Researcher: The target is an AraC family ligand binding domain-containing protein from Mitsuokella jalaludinii, possibly just one domain of it. Where does the nanobody sit?

Target sequence: MAIEEPGVLWRDGVYFYAASNFAKQHLFYPMWGATYELDSPYRIRRDYMDAYMIQYVARGALHFKLRGHHFVAKEGELVLLACREKNDYWSEGTARVKWFHFNGREVGPLLERIYETNGSGHMSTFFGARVEPLIDDILQGLMQ

Starting nanobody: EVQLVESGGGLVQAGGSLRLSCVASGITLNYYPTAWYRQPPGNERDWVATILVDNTYYADSVKGRFTVSRDNAKNTLYLQMNSLEPEDTATYYCWDGNLSIWGQGTLVTVSS

Here is the predicted structure of the unmutated complex.
């Protein structure tokens, strides 16, 4: 089937999970996610979504504009972002990314702590590559 | 202004059918999950069905009886409810996963 989302050449997903009321009240829970192959027209400009997001760059690079700062996440790197704030990201050329949205009562405070400690939501190749198998497990879980 | 408006609720006898509609304005429903939830009297809001791109998902209690669909030209989400049971009595809400907004709800009452 043709993929109608601009700049998405191929995808595995999008997979959706309906969290229980218990999970929404007490846990961190994934919501939906996918693996995407991207090309140049891919761009997301969002002012608000009630969710948080992890973007992992499996190949190529993804540009981000978050909290007024522009940075580039490269292969093996990961970005944690709040979709509840203005977020803008795009590919330049081809890329493969693995991503999911998630939520939880305590995600906001945790994200702020991580941003304070790390300086941003952008995490280096060493850290990101170590978590790729966990991201794969999350995406596989959403498939069920 | 972004708005979801549900319609199609009413009183129906057990075994009957209803079709609910949710018209969206100010957003496009294409690339994000859009869903039906329901709140039975005195209970929490429960997930019913979701459409995401070309995939549909259903709560076990409604599989085989309910069908969710979307008309992109009308920016409208539908829920076809067949073989209705008294336990399906609830206020039905449309939900958008992009903005996490809710409609005002439409009441469905299924009498025995």
């Amino acid at each position: 089937m043709a993929i109608e989302e601009p700049g998405v050449l191929w995808r595995d997903g999008v997979y959706f999970y309906a969290a229980s009321n218990f999970a929404k009240q007490h846990l961190f829970y994934p919501m939906w996610g996918a693996t995407y192959e991207l090309d140049s027209p891919y761009r997301i400009r969002r002012d608000y979504m009630d969710a948080y997001m992890i973007q992992y760059v499996a190949r190529g690079a993804l540009h981000f504009k978050l909290r007024g700062h522009h940075f580039v996440a490269k292969e093996g790197e990961l970005v944690l972002l709040a979709c509840r704030e203005k977020n803008d990201y795009w590919s330049e050329g081809t890329a493969r990314v693995k991503w999911f949205h998630f939520n939880g009562r305590e995600v906001g405070p945790l994200l702020e702590r991580i941003y304070e400690t790390n300086g941003s939501g952008h995490m280096s190749t060493f850290f990101g590559a170590r978590v790729e198998p966990l991201i794969d497990d999350i995406l596989q879980g959403l498939m069920q | 202004e972004v708005q979801l408006v549900e319609s199609g609720g009413g009183l129906v006898q057990a075994g009957g059918s209803l079709r609910l509609s949710c018209v969206a304005s100010g957003i496009t429903l294409n690339y994000y999950p859009t869903a039906w939830y329901r709140q039975p009297p005195g209970n929490e809001r429960d997930w019913v069905a979701t459409i995401l791109v070309d995939n549909t998902y259903y709560a076990d209690s409604v599989k085989g009886r309910f069908t969710v669909s979307r008309d992109n030209a009308k920016n409208t989400l539908y829920l076809q409810m067949n073989s209705l049971e008294p336990e399906d009595t609830a206020t039905y809400y449309c939900w958008d996963g992009n903005l996490s907004i809710w409609g005002q709800g439409t009441l469905v009452t299924v009498s025995s």

Modeller: The site spans target strand residues such as Phe16 and Trp32, a helix bearing Asn21, and loops near the N-terminus and Asp50. Numbering is sequential along each chain, with no antibody scheme. Structures and outcomes alike are computed rather than measured, with each effect resting on a structure prediction model's interface score.

Researcher: What does mutating the binder's tyrosine 57 to asparagine, in CDR2, do?

Modeller: Predicted affinity decreases sharply, so the starting sequence remains the working design. Tyr57 lies against target Phe16, whereas the variant cannot be placed reliably. A small polar amide probably cannot replace that ring contact.

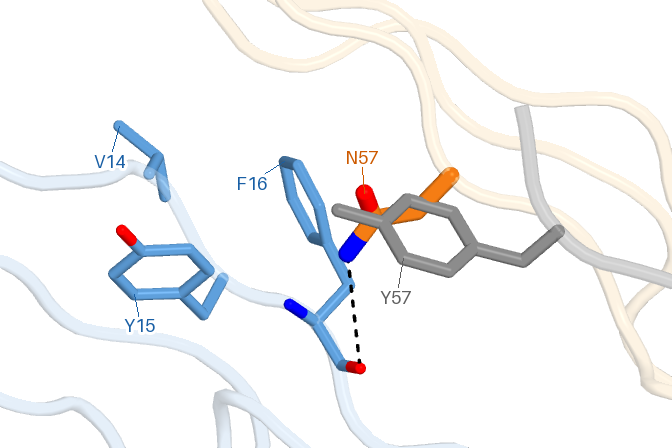
Tyrosine 57 to asparagine, with the old side chain gray, the new one orange, and target Val14, Tyr15 and Phe16 blue. Only one of the repeated predictions is pictured each time, with dashes for its possible hydrogen bonds; a bond that most other predictions lack is treated as absent in the text.

Researcher: And tyrosine 31 to valine in CDR1, with tyrosine 57 to phenylalanine?

Modeller: The pair outperforms the start in silico and becomes the working design. Val31 gives up the tyrosine's contacts with target Glu4 and Glu5, including a hydrogen bond. Phe57 meets target Tyr15 as well as Phe16, and binder Asn98 gains a backbone-to-backbone hydrogen bond with target Asp50. A nonpolar ring may suit that aromatic patch, but neither mutation can be credited alone.

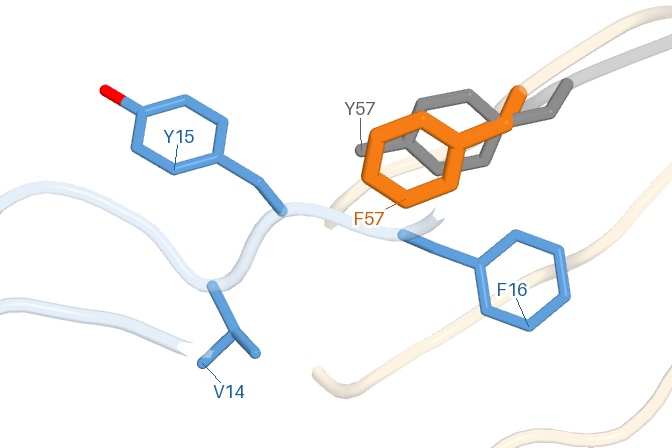
Tyrosine 57 to phenylalanine, beside target Val14, Tyr15 and Phe16.

Researcher: What about valine 53 to alanine in CDR2?

Modeller: It is inferior by the score, so valine stays. Val53 grazes target Ile3, Arg11 and Val14, while alanine reaches only Arg11. The binder shifts, rearranging its hydrogen bonds around target Asn21 and losing Tyr32's contact with target Met49. Valine's branches may help seat the loop.

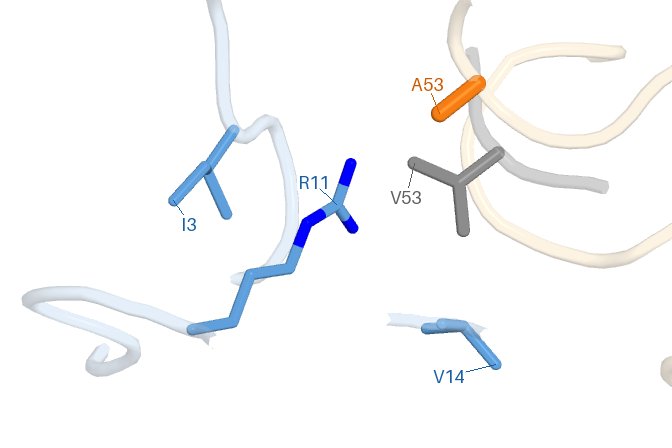
Valine 53 to alanine, with target Ile3, Arg11 and Val14.

Researcher: How does asparagine 30 to glycine, in CDR1, fare?

Modeller: Predicted affinity increases, and Gly30 joins the working design. Either residue only brushes target Ile3, but the binder's framework Arg70 now rests against that isoleucine. Removing the side chain may give the loop room or flexibility to accommodate the target's N-terminal segment.

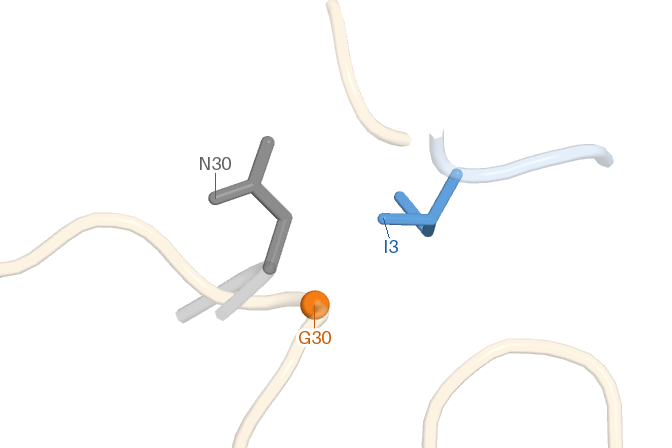
Asparagine 30 to glycine, near target Ile3.

Researcher: With Gly30 in place, what does valine 53 to alanine do?

Modeller: It underperforms by a wide margin in silico and is dropped. Alanine keeps faint contact with target Ile3 and Arg11 but not Val14, and binder Arg70 comes off target Ile3. Both backgrounds suggest that valine's bulk matters more than its light contacts imply.

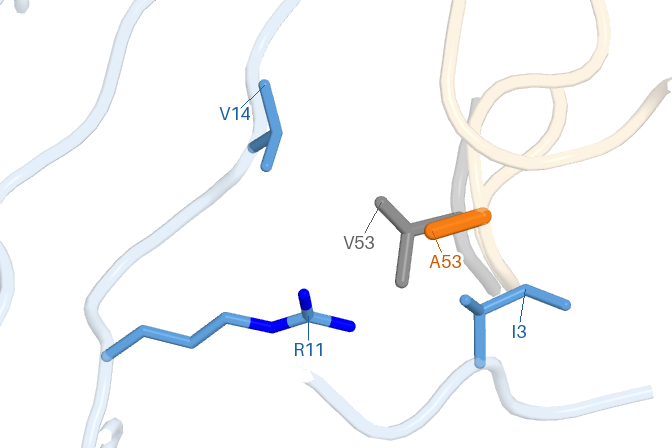
Valine 53 to alanine, alongside target Ile3, Arg11 and Val14.

Researcher: What happens with leucine 52 to phenylalanine in CDR2?

Modeller: That variant is far inferior by the score, so Leu52 remains. Both side chains sit against target Val14 and Trp32, so the contacts do not explain the loss. The larger, rigid ring may fit the space less well.

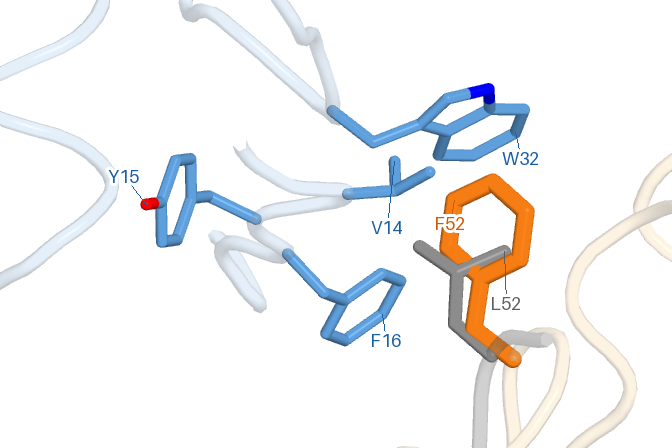
Leucine 52 to phenylalanine, among target Val14, Tyr15, Phe16 and Trp32.

Researcher: And phenylalanine 57 to valine, together with leucine 99 to phenylalanine in CDR3?

Modeller: Predicted affinity decreases greatly, and neither is kept. Val57 loses the ring's hold on target Tyr15 and Phe16. Leu99 lies against target Tyr48, whereas Phe99 only skims Tyr48 and Met49. The binder moves, its Trp95 replacing Leu52 against target Trp32 and its Asp54 leaving target Ala2. Losing the ring at 57 is a plausible cause, given the asparagine result, but the two effects are not separated.

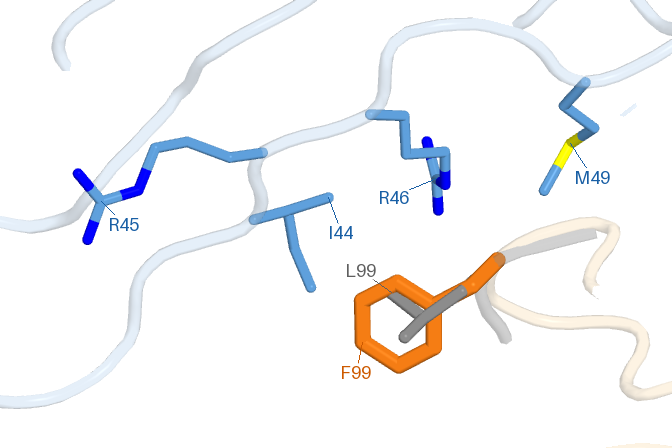
Leucine 99 to phenylalanine, with the old binder laid onto the new pose beside target Ile44, Arg45, Arg46 and Met49.

Researcher: What about serine 100 to arginine in CDR3?

Modeller: It heavily underperforms the working design in silico and is set aside. Ser100 nestles against target Asp50 and hydrogen bonds to it, while the arginine variant has no dependable predicted placement. Although arginine could in principle pair with aspartate, it may be too long for this spot.

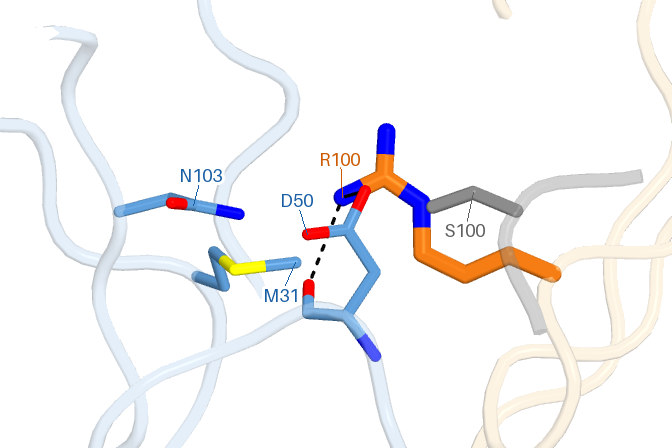
Serine 100 to arginine, with target Met31, Asp50 and Asn103.

Researcher: How do aspartate 54 to glycine and asparagine 55 to aspartate, both in CDR2, fare together?

Modeller: By the score they are much inferior, and the working design stands. Asp54 contacts target Ala2 and forms a salt bridge with target Arg11, and glycine does neither. Asp55 takes over the bridge but lacks Asn55's hydrogen bond to the backbone of target Val14. Binder Pro33 and Arg70 also lose target Phe16 and Ile3, respectively. Moving the charge along by one residue apparently cannot make up for these losses.

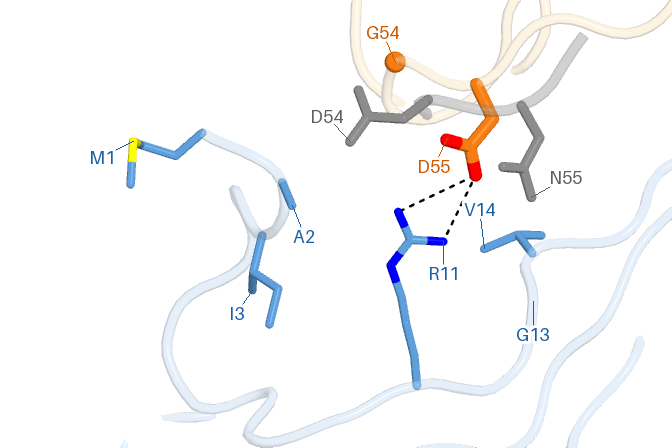
Aspartate 54 to glycine and asparagine 55 to aspartate, with target Met1, Ala2, Ile3, Arg11, Gly13 and Val14.

Researcher: And proline 33 to serine in CDR1, with valine 53 to asparagine?

Modeller: There is a large decrease in predicted affinity, so both are discarded. Pro33 presses on target Phe16 and Trp32, and Val53 lightly meets target Ile3, Arg11 and Val14. The variant's position is too uncertain to assign contacts. Both mutations put polar groups beside largely hydrophobic surface, and either could be responsible.

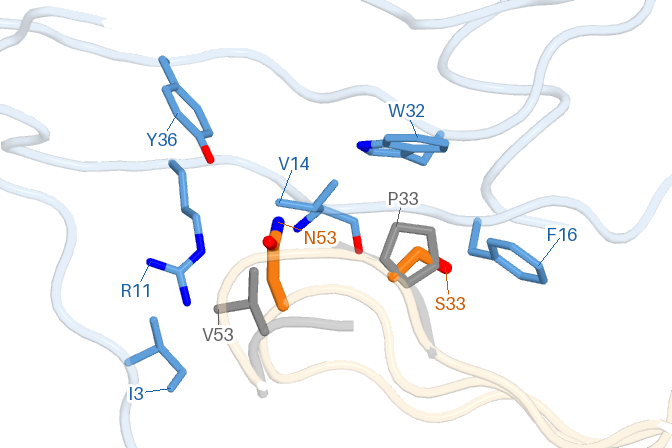
Proline 33 to serine and valine 53 to asparagine, laid onto the earlier design's pose with target Ile3, Arg11, Val14, Phe16, Trp32 and Tyr36.

Researcher: What does leucine 52 to asparagine do?

Modeller: In silico it underperforms severely, and leucine is retained. Asn52 contacts target Phe16 instead of Val14 and Trp32. The binder shifts, its Tyr32 leaving target Met49 for Glu5 and its Trp47 coming off target Phe16. Asparagine is close to leucine in size, which points to polarity as a problem here.

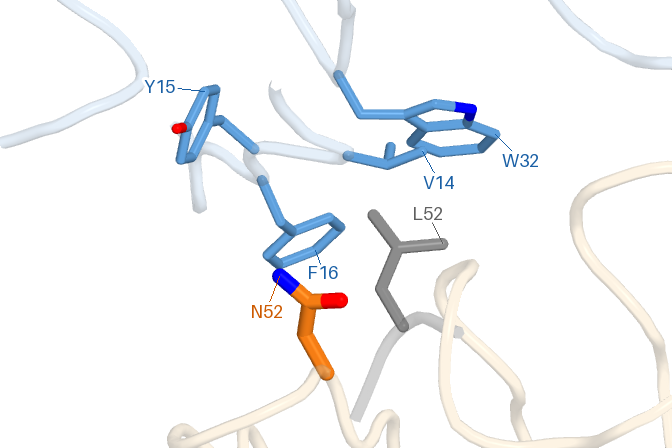
Leucine 52 to asparagine, with target Val14, Tyr15, Phe16 and Trp32.

Researcher: And leucine 52 to serine?

Modeller: Predicted affinity decreases, so this mutation is not carried forward. Serine loses leucine's contacts and only grazes target Phe16, with a rearrangement much like asparagine's. Taken with phenylalanine, this suggests that the position needs both hydrophobicity and leucine's shape. The contacts leave unclear why serine costs less than the other two.

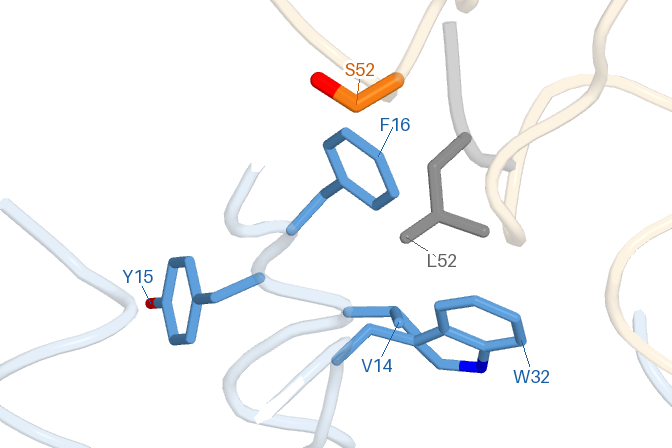
Leucine 52 to serine, beside target Val14, Tyr15, Phe16 and Trp32.

Researcher: What about asparagine 55 to aspartate on its own?

Modeller: It is far inferior by the score, and Asn55 stays. The hydrogen bond to the backbone of target Val14 disappears, leaving glancing contacts with target Arg11, Gly13 and Val14. Asparagine's amide can donate a hydrogen bond, which a carboxylate cannot, and a second negative charge beside binder Asp54 may also be unfavorable.

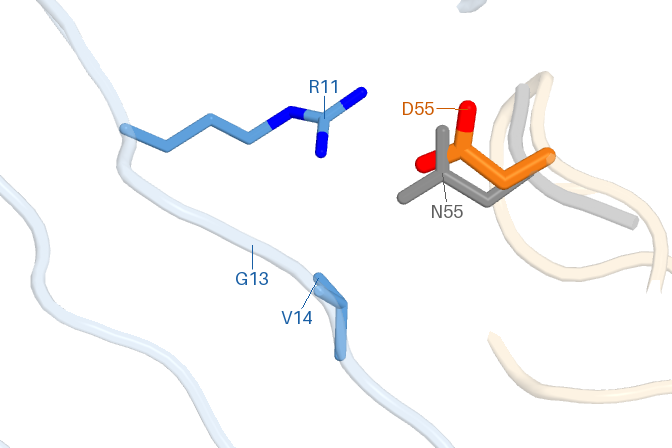
Asparagine 55 to aspartate, near target Arg11, Gly13 and Val14.

Researcher: How does glycine 30 to asparagine fare alongside asparagine 98 to aspartate in CDR3?

Modeller: The variant greatly underperforms in silico and is not adopted. Asn30 still brushes target Ile3, but binder Arg70 loses its contact there. Asp98 gives up the backbone hydrogen bond with target Asp50 and merely skirts target Tyr48 and Met49, while binder Ser100 also loses its bond to that aspartate. Repulsion between the carboxylates is plausible, but the variant also undoes a favorable mutation, so the blame cannot be divided.

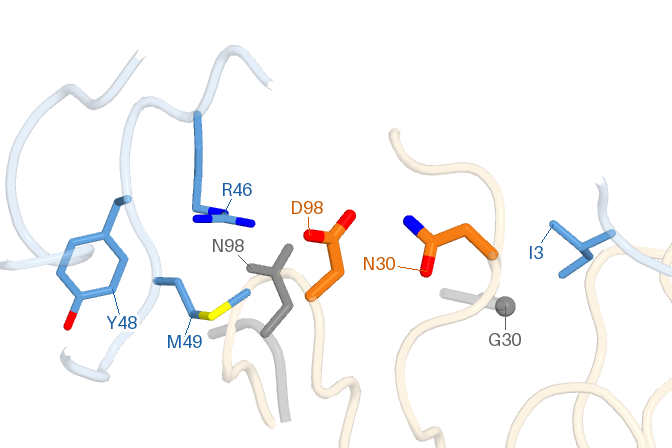
Glycine 30 to asparagine and asparagine 98 to aspartate, with target Ile3, Arg46, Tyr48 and Met49.

Researcher: And asparagine 98 to serine?

Modeller: It is superior by the score and becomes the working design. Ser98 keeps the backbone-to-backbone hydrogen bond with target Asp50, and binder Asn72 gains a hydrogen bond to the backbone of target Met1. A smaller neutral side chain may ease the backbone pairing, though the unchanged local contact does not explain the gain.

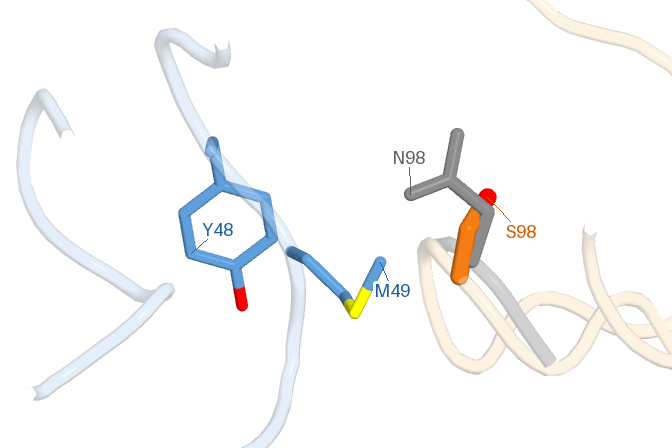
Asparagine 98 to serine, beside target Tyr48 and Met49.

Researcher: Which design is best overall?

Modeller: The one combining asparagine 30 to glycine, tyrosine 31 to valine, tyrosine 57 to phenylalanine and asparagine 98 to serine. It far outperforms the start in silico, and its interface is predicted with confidence.

Final sequence: EVQLVESGGGLVQAGGSLRLSCVASGITLGVYPTAWYRQPPGNERDWVATILVDNTFYADSVKGRFTVSRDNAKNTLYLQMNSLEPEDTATYYCWDGSLSIWGQGTLVTVSS

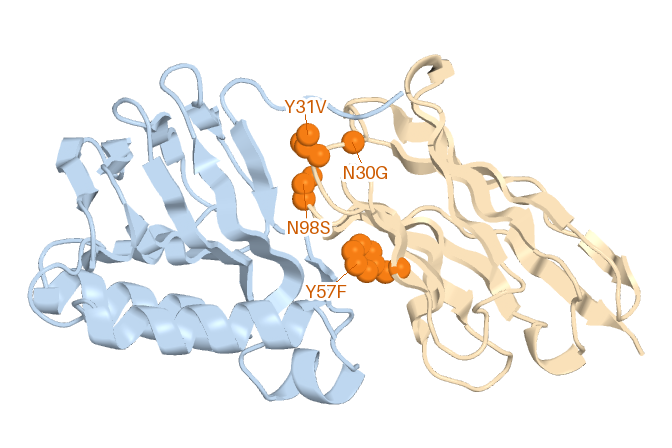
The whole final complex, with the target pale blue, the binder pale orange, and side chains that differ from the start as orange spheres.

Researcher: So what does this target want from a binder?

Modeller: The predictions favor a closely fitted hydrophobic surface over target Val14, Tyr15, Phe16 and Trp32. The binder supplies it through leucine at 52 and an aromatic ring at 57, supported by Pro33, Trp47 and Thr50, whose individual contributions are untested.

Next to that patch, they favor binder Val53 against target Ile3, a neutral amide at 55 for the backbone of target Val14, and glycine at 30. Binder Asp54 pairs with target Arg11, though no variant isolates its worth. In CDR3, they favor small neutral residues at 98 and 100 bonding with target Asp50, with Leu99 resting on target Tyr48. The binder's framework adds hydrogen bonds to target Asn21 and Lys24.

For predicted affinity, the binder changes to avoid are a polar or aromatic residue at 52, shrinking 53, losing the ring at 57, aspartate at 55 and possibly 98, and arginine at 100. An opposite charge nearby on the target is not enough to justify replacing a neutral residue that already makes a well-placed hydrogen bond.